# Designing a minibinder against a SnoaL-like protein

The target is a SnoaL-like protein from Saccharothrix coeruleofusca.

Target sequence: MSLRMWTLREYSVATPVRLPRPRVEDASPVLLDPRRLLSAVVEAVDGRRSLGQLRAVLRGPALEEVGRLFSPGVGVRLGTVRLCWVSNGVAEIGGTVRQRSRVRGLAARVELVEGAWRCTRFQLLP

Starting binder sequence: MSRNWSEKAFLPRLAALELILDGAVDIEEAVDEVRDELTEEEQEDLREEAEERLREKREREERER

In silico complex, binder last:
């Protein structure tokens, strides 16, 4: 399953102030599927996916944060996802998580590292 | 509208905005959730951005009725 190239029209942009417009020939940009990526992370927080499966996707601070948030059996599910394209190779993603009747705010930073998108920071509000 | 956000504040700001736009909490509740990670100036900028985004959302919903 390949990550899909996403555009500003498909996802609301929260802070586009740092987005330079790419106009040169594409060097085959790697596609990012923010919903699929965050769904996997939220599944790991909820214990429905092994954190080991995400070691290739999560980098240091984000991996530590997901491990700290680990709360199996609570039933957290990804809600909305909105994407901000901040610069070449860096994106910031906002969204929500639903936990029974609660809605929790969520944000992540993803970076293109060695040809793959990796989540380098992750935050889920209490 | 200020764009002088510290690197520490980018994610908390986005997370708070998503809560507000979902309607789960009001602006002050969302700001309280992230207060420790934002300066006072950043908190005020967040309030202003949230008010603008809610206004835009309300206007869009009225056009789609």
């Amino acid at each position: 399953m390949s990550l899909r190239m996403w555009t500003l029209r498909e996802y609301s942009v929260a802070t586009p102030v740092r987005l330079p417009r790419p106009r040169v020939e594409d060097a085959s940009p790697v596609l990012l599927d923010p919903r699929r990526l965050l769904s996997a992370v939220v599944e790991a927080v909820d214990g429905r996916r092994s954190l080991g499966q995400l070691r290739a996707v999560l980098r240091g601070p984000a991996l530590e944060e997901v491990g700290r948030l680990f709360s199996p059996g609570v039933g957290v599910r990804l809600g909305t996802v909105r994407l901000c394209w901040v610069s070449n190779g860096v994106a910031e993603i906002g969204g929500t998580v639903r936990q029974r009747s609660r809605v929790r705010g969520l944000a992540a930073r993803v970076e293109l590292v060695e040809g793959a998108w990796r989540c380098t920071r992750f935050q889920l509000l209490p | 509208m200020s764009r002088n956000w510290s690197e520490k504040a980018f994610l908390p700001r986005l997370a708070a905005l998503e809560l507000i736009l979902d309607g789960a909490v009001d602006i002050e509740e969302a700001v309280d959730e992230v207060r420790d990670e934002l300066t006072e100036e950043e908190q005020e900028d967040l309030r202003e951005e949230a008010e603008e985004r809610l206004r835009e959302k309300r206007e869009r919903e009225e056009r789609e009725r």

Every structure here is computed, and every verdict on binding comes from a prediction about the interface, not from a measurement.

## Mutant 1

What happens when the binder changes from L to M at position 11 and E to M at position 18?

The complex is predicted to be about as stable as before. On the binder's first helix, M11 keeps L11's contacts with target A107, A108, R121 and Q123 but loses F122. M18 still rests against target R82, G94 and G95, without E18's salt bridge to R82. The pose shifts, and binder R53 meets target L8, so gains and losses may cancel. The starting design remains the current lead.

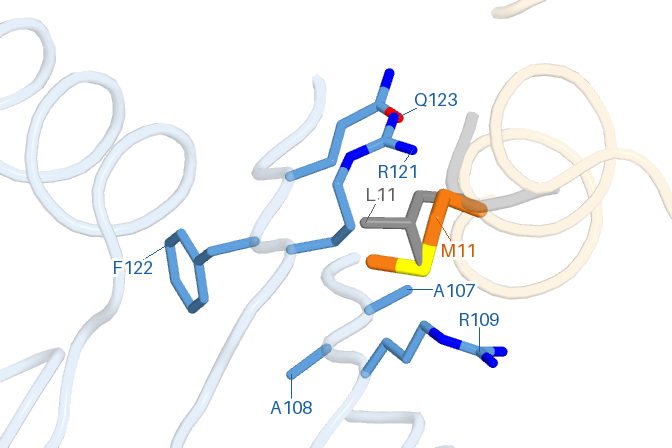
L to M at position 11 near target A107, A108 and Q123, with the old side chain gray, the new one orange and target residues blue. Only one of the repeated predictions is pictured each time, with dashes for its possible hydrogen bonds; only those that persist from model to model count as bonds in the text.

## Mutant 2

How does L to I at position 11 fare?

It is predicted to destabilize the complex severely. L11 nestles against target strand residues A107, A108 and R121 through Q123, whereas the mutant cannot be placed reliably. Isoleucine is equally large but branches next to the backbone, which may suit this spot poorly.

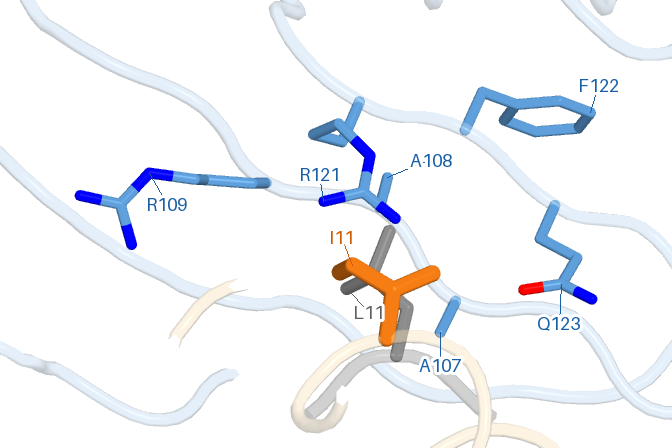
L to I at position 11, beside target A107, A108 and F122.

## Mutant 3

What about A to L at position 16 with E to V at position 33?

Predicted stability falls sharply, and no dependable binding arrangement emerges. Binder A16 only grazes target L125, while E33, on the second helix, brushes L125 and P126. Such light contacts do not explain the loss, and neither substitution can be singled out.

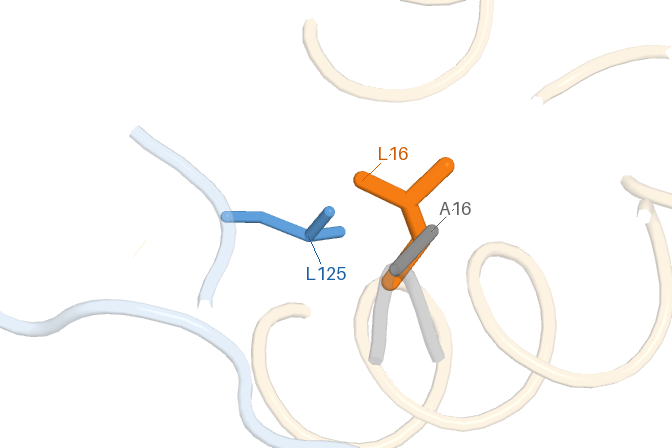
A to L at position 16, near target L125.

## Mutant 4

Does E to Q at position 18 make a difference?

The predicted stability hardly moves. Neutral Q18 gives up the salt bridge to target R82, hydrogen-bonds to T80 and lies against G94, G95 and T96. As the pose shifts, binder D22 forms hydrogen bonds to target T80 and T96. These may offset the lost charge pair, and the current lead stays.

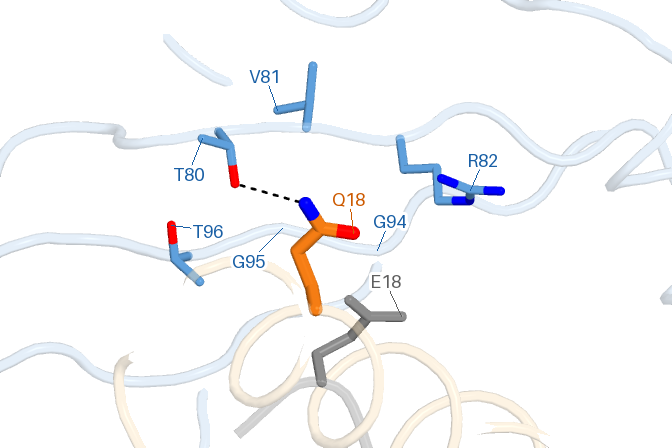
E to Q at position 18, among target T80, R82, G94 and T96.

## Mutant 5

What follows from A to Q at position 15?

A large destabilization of the complex is predicted. Binder A15 sits against target G105, L106 and L125, but the mutant finds no credible fit. Alanine lets a helix approach a strand closely, and the longer, polar glutamine probably lacks room.

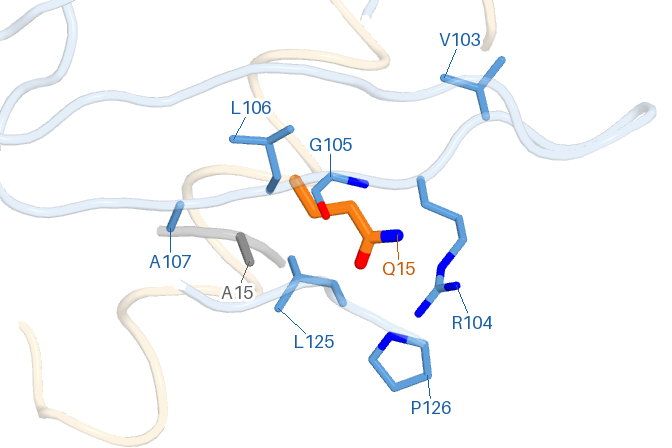
A to Q at position 15, facing target G105, L106 and L125.

## Mutant 6

Where does L to F at position 19 lead?

This substitution is predicted to destabilize the complex greatly. Binder L19 covers target V103, R104 and G105, while the position of the F19 mutant is uncertain. Both side chains are hydrophobic, so the ring's bulk and rigidity are the likelier problem.

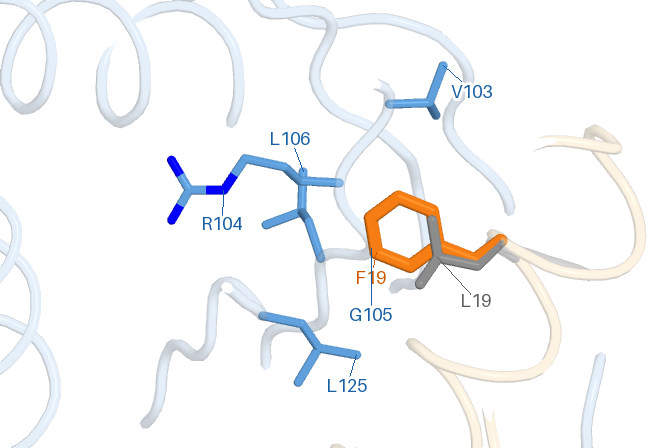
L to F at position 19, overlaid on the earlier pose beside target V103, R104 and G105.

## Mutant 7

What comes of F to M at position 10 with R to L at position 53?

Together they are predicted to stabilize the complex, and this mutant becomes the current lead. M10 touches target E92 as F10 did. On the binder's third helix, R53 lay near the likewise positive target R82, whereas L53 just skims target Y11. The pose shifts, and binder R13 gains a salt bridge to target E92. Relief of charge repulsion is a plausible cause, though neither substitution is tested alone.

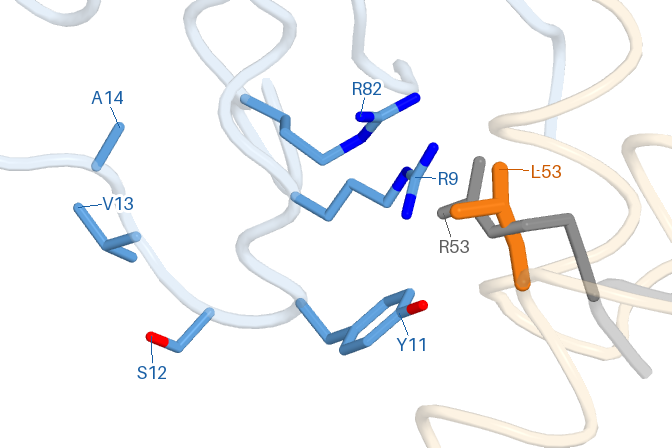
R to L at position 53, with target Y11, S12 and R82.

## Mutant 8

How does the complex respond to L to V at position 11 and E to V at position 18?

It is predicted to be far less stable, with no trustworthy placement of the binder. Valine is short, branches early and forms helices less readily. It may reach neither L11's patch around target A107 nor E18's partner, target R82, but the two effects cannot be separated.

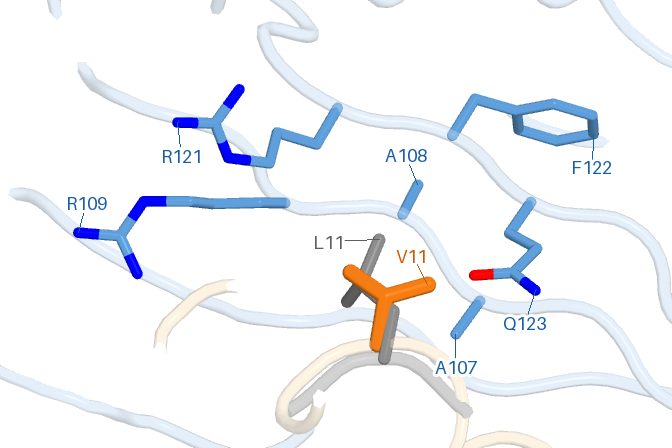
L to V at position 11, near target A107, A108 and F122.

## Mutant 9

Does R to L at position 60 matter?

Stability is predicted to stay much the same. R60, on the binder's third helix, only brushes target R9, and L60 makes no lasting contact. There seems to be little at stake here, and the current lead is kept.

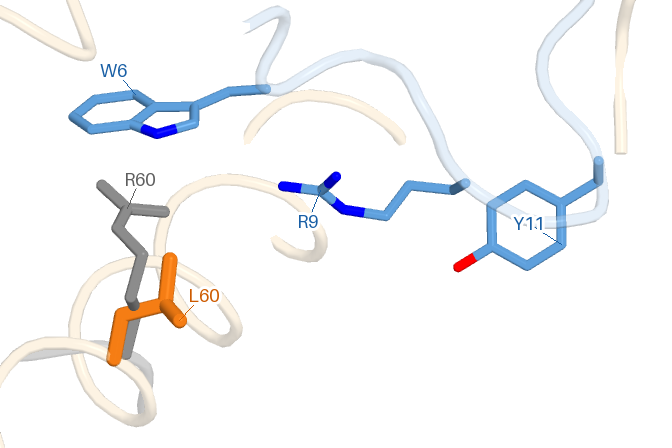
R to L at position 60, with target W6, R9 and Y11.

## Mutant 10

What does E to Q at position 18 do in a binder carrying M10 and L53?

Here it is predicted to stabilize the complex, and it joins the current lead. Q18 replaces the salt bridge with hydrogen bonds to target T80 and R82, and lies against G94, G95 and T96. Binder D22 again bonds to target T80 and T96. The shifted pose costs binder R13 its bridge to target E92, and binder L14 its contacts with target I93 and G94.

The same substitution was neutral in mutant 4, where Q18 had no hydrogen bond to R82. That bond may account for the difference, and a substitution's value evidently can depend on the rest of the binder.

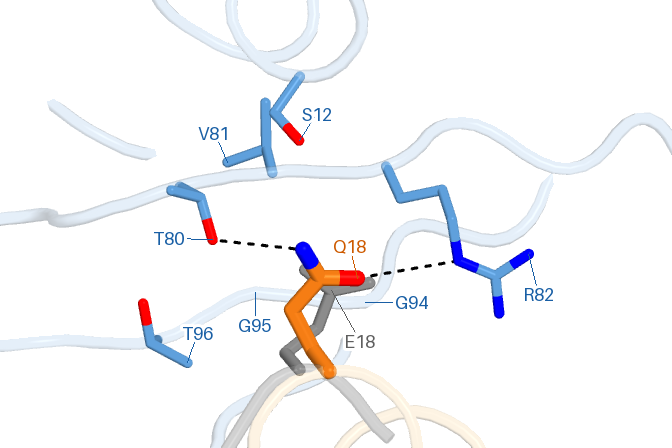
E to Q at position 18, with target T80, R82, G95 and T96.

## Mutant 11

What is the effect of E to M at position 7?

The prediction is a heavily destabilized complex, with no well-defined pose. E7, on the binder's first helix, forms a salt bridge with target R121. Uncharged methionine cannot replace it, which suggests that this charge pair helps anchor the helix.

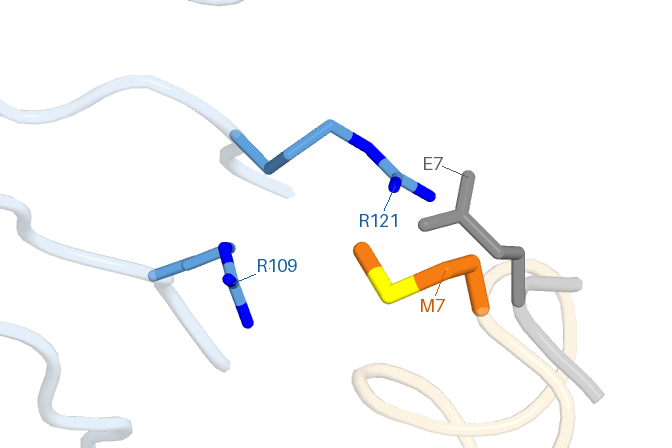
E to M at position 7, overlaid on the earlier pose near target R109 and R121.

## Mutant 12

How do A to Q at position 24 and E to Y at position 37 fare together?

They leave predicted stability essentially unchanged and are not kept. In a binder loop, Q24 touches target V103 as A24 did. On the second helix, Y37 grazes target Q123 and L125, where E37 grazed only Q123. Binder R13 regains its bridge to target E92, while binder D22 fits less snugly against target T96. Both positions appear to have room for larger side chains.

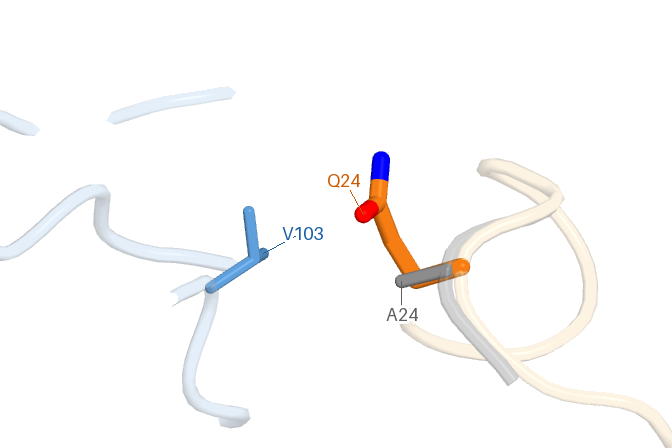
A to Q at position 24, beside target V103.

## Mutant 13

And E to Y at position 64?

No appreciable change in stability is predicted, so the current lead stands. Near the end of the binder's third helix, neither E64 nor Y64 keeps hold of the target. An aromatic ring presumably adds little without a surface to rest on.

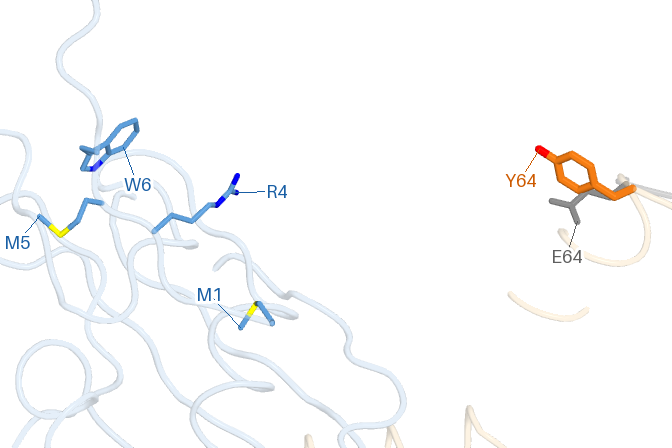
E to Y at position 64, with target M1, R4, M5 and W6.

## Mutant 14

What results from P to Y at position 12 with R to E at position 60?

The pair is predicted to destabilize the complex. Binder P12 rests against target Q123, and Y12 adds a hydrogen bond there and reaches L125. Binder E7 also gains a salt bridge to target R109, but binder L11 loses target F122. Position 60 has no persistent contact either way. Tyrosine may disturb the fit of neighboring L11, though its role is not isolated. New contacts alone do not guarantee a better prediction.

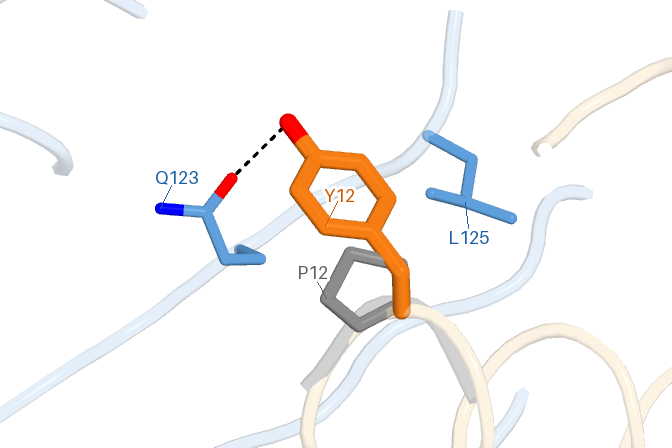
P to Y at position 12, beside target Q123 and L125.

## Mutant 15

What about L to K at position 19?

Predicted stability drops steeply, and the binder has no convincing position. Lysine would put a positive charge where L19 covers target V103, R104 and G105. Together with mutant 6, this suggests the site needs both leucine's shape and its nonpolar character.

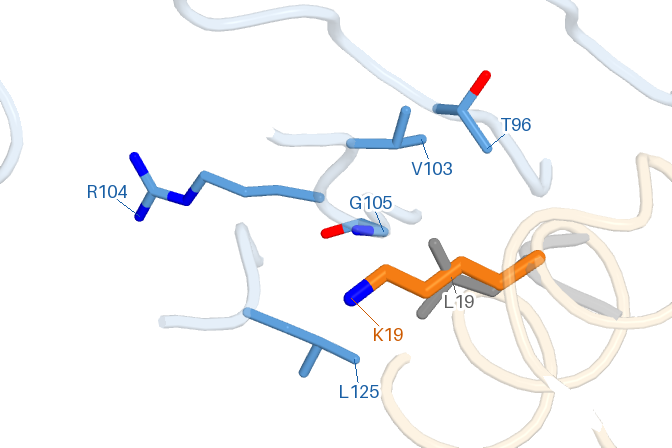
L to K at position 19, overlaid on the earlier pose near target V103, R104 and G105.

## Mutant 16

How does L to M at position 11 combine with R to L at position 63?

This mutant is predicted to destabilize the complex markedly and yields no reliable arrangement. Binder R63 has no regular target contact, so suspicion falls on L11 and its fit around target A107 and F122. Yet mutant 1 tolerated M11 in a different sequence, and these paired substitutions leave the cause open.

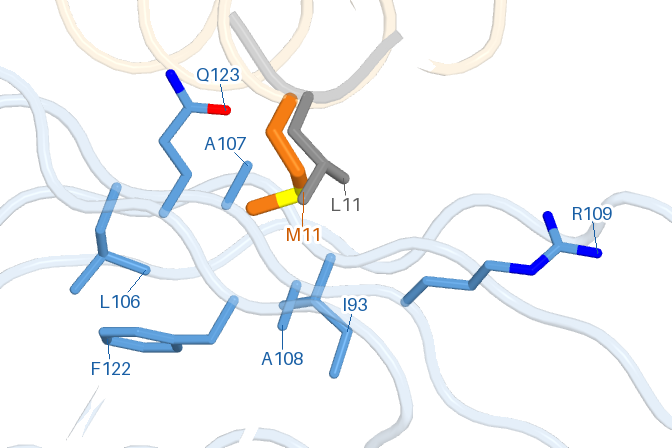
L to M at position 11, overlaid on the earlier pose near target A107, A108 and F122.

## Mutant 17

What happens with L to F at position 11?

The complex is predicted to lose a great deal of stability. The pose shifts, and F11 lies against target L51 and R55, away from leucine's patch. Binder P12, L21 and V34 lose target Q123, R82 and L125, respectively. The ring probably does not fit the original site.

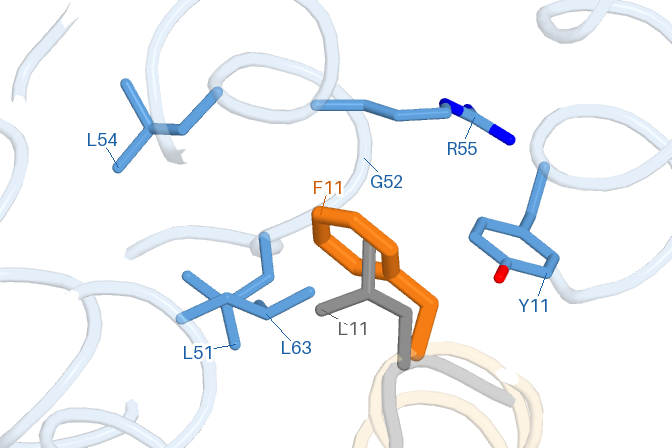
L to F at position 11, with the old binder overlaid on the new pose near target L51 and R55.

## Mutant 18

Does L to M at position 14 change anything?

Predicted stability holds about level, and the substitution is not adopted. On the first helix, L14 touches target E92, while flexible M14 also reaches C84, I93 and G94. Binder R13 bridges to target E92 again. Why these additions bring no clear gain is not evident from the contacts.

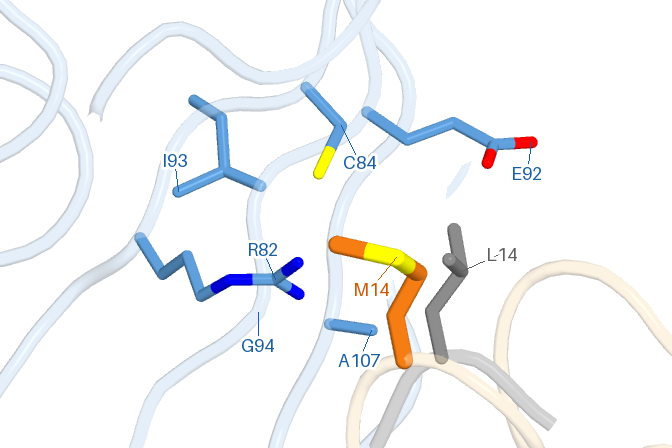
L to M at position 14, among target C84, E92, I93 and G94.

## Mutant 19

What does R to I at position 63 do?

It is predicted neither to stabilize nor to destabilize the complex noticeably, and the current lead stays. Neither side chain engages the target consistently. This tolerance of a hydrophobic residue hints, without proving, that M11 was the trouble in mutant 16.

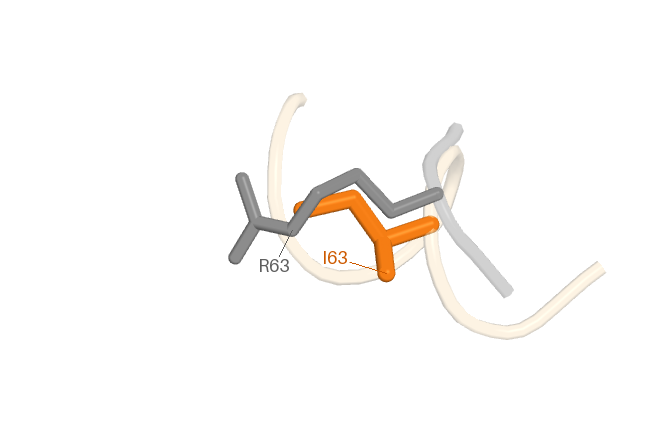
R to I at position 63, with the old binder overlaid on the new pose and no target residue close enough to draw.

## What the target wants from a binder

The best design is mutant 10, which carries F to M at position 10, E to Q at position 18 and R to L at position 53. Its modelled interface is confident, and it is predicted to form a far more stable complex than the starting design.

Final binder sequence: MSRNWSEKAMLPRLAALQLILDGAVDIEEAVDEVRDELTEEEQEDLREEAEELLREKREREERER

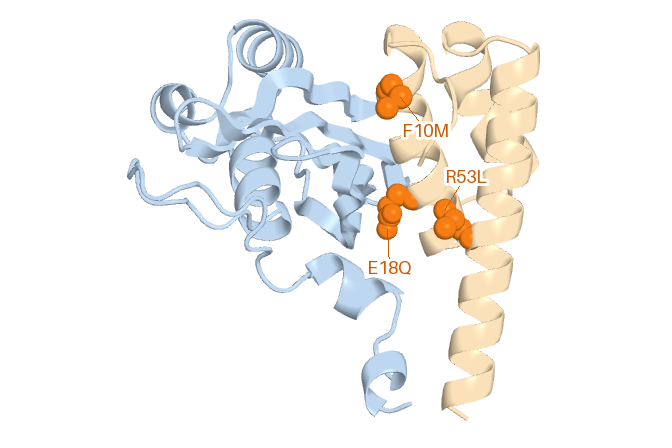
The whole final complex, with the target pale blue, the binder pale orange and side chains that differ from the start as orange spheres.

The predictions favor a first helix that lies closely across the target's strands. They favor leucine at binder position 11 against target A107, A108 and F122, a small alanine at 15 against G105 and L106, and leucine at 19 against V103 through G105. Binder P12, L14, L21, A24 and V34 supply surrounding contacts.

Among polar residues, they favor an acidic side chain at binder position 7, facing target R121. With M10 and L53 present, they prefer glutamine at 18, bonding to target T80 and R82, while binder D22 bonds to T80 and T96. Keeping positive charge away from target R82 may also help.

Single substitutions at binder positions 14, 60, 63 and 64 make little predicted difference. The predictions argue against isoleucine or phenylalanine at 11, glutamine at 15, phenylalanine or lysine at 19, and giving up the negative charge at 7.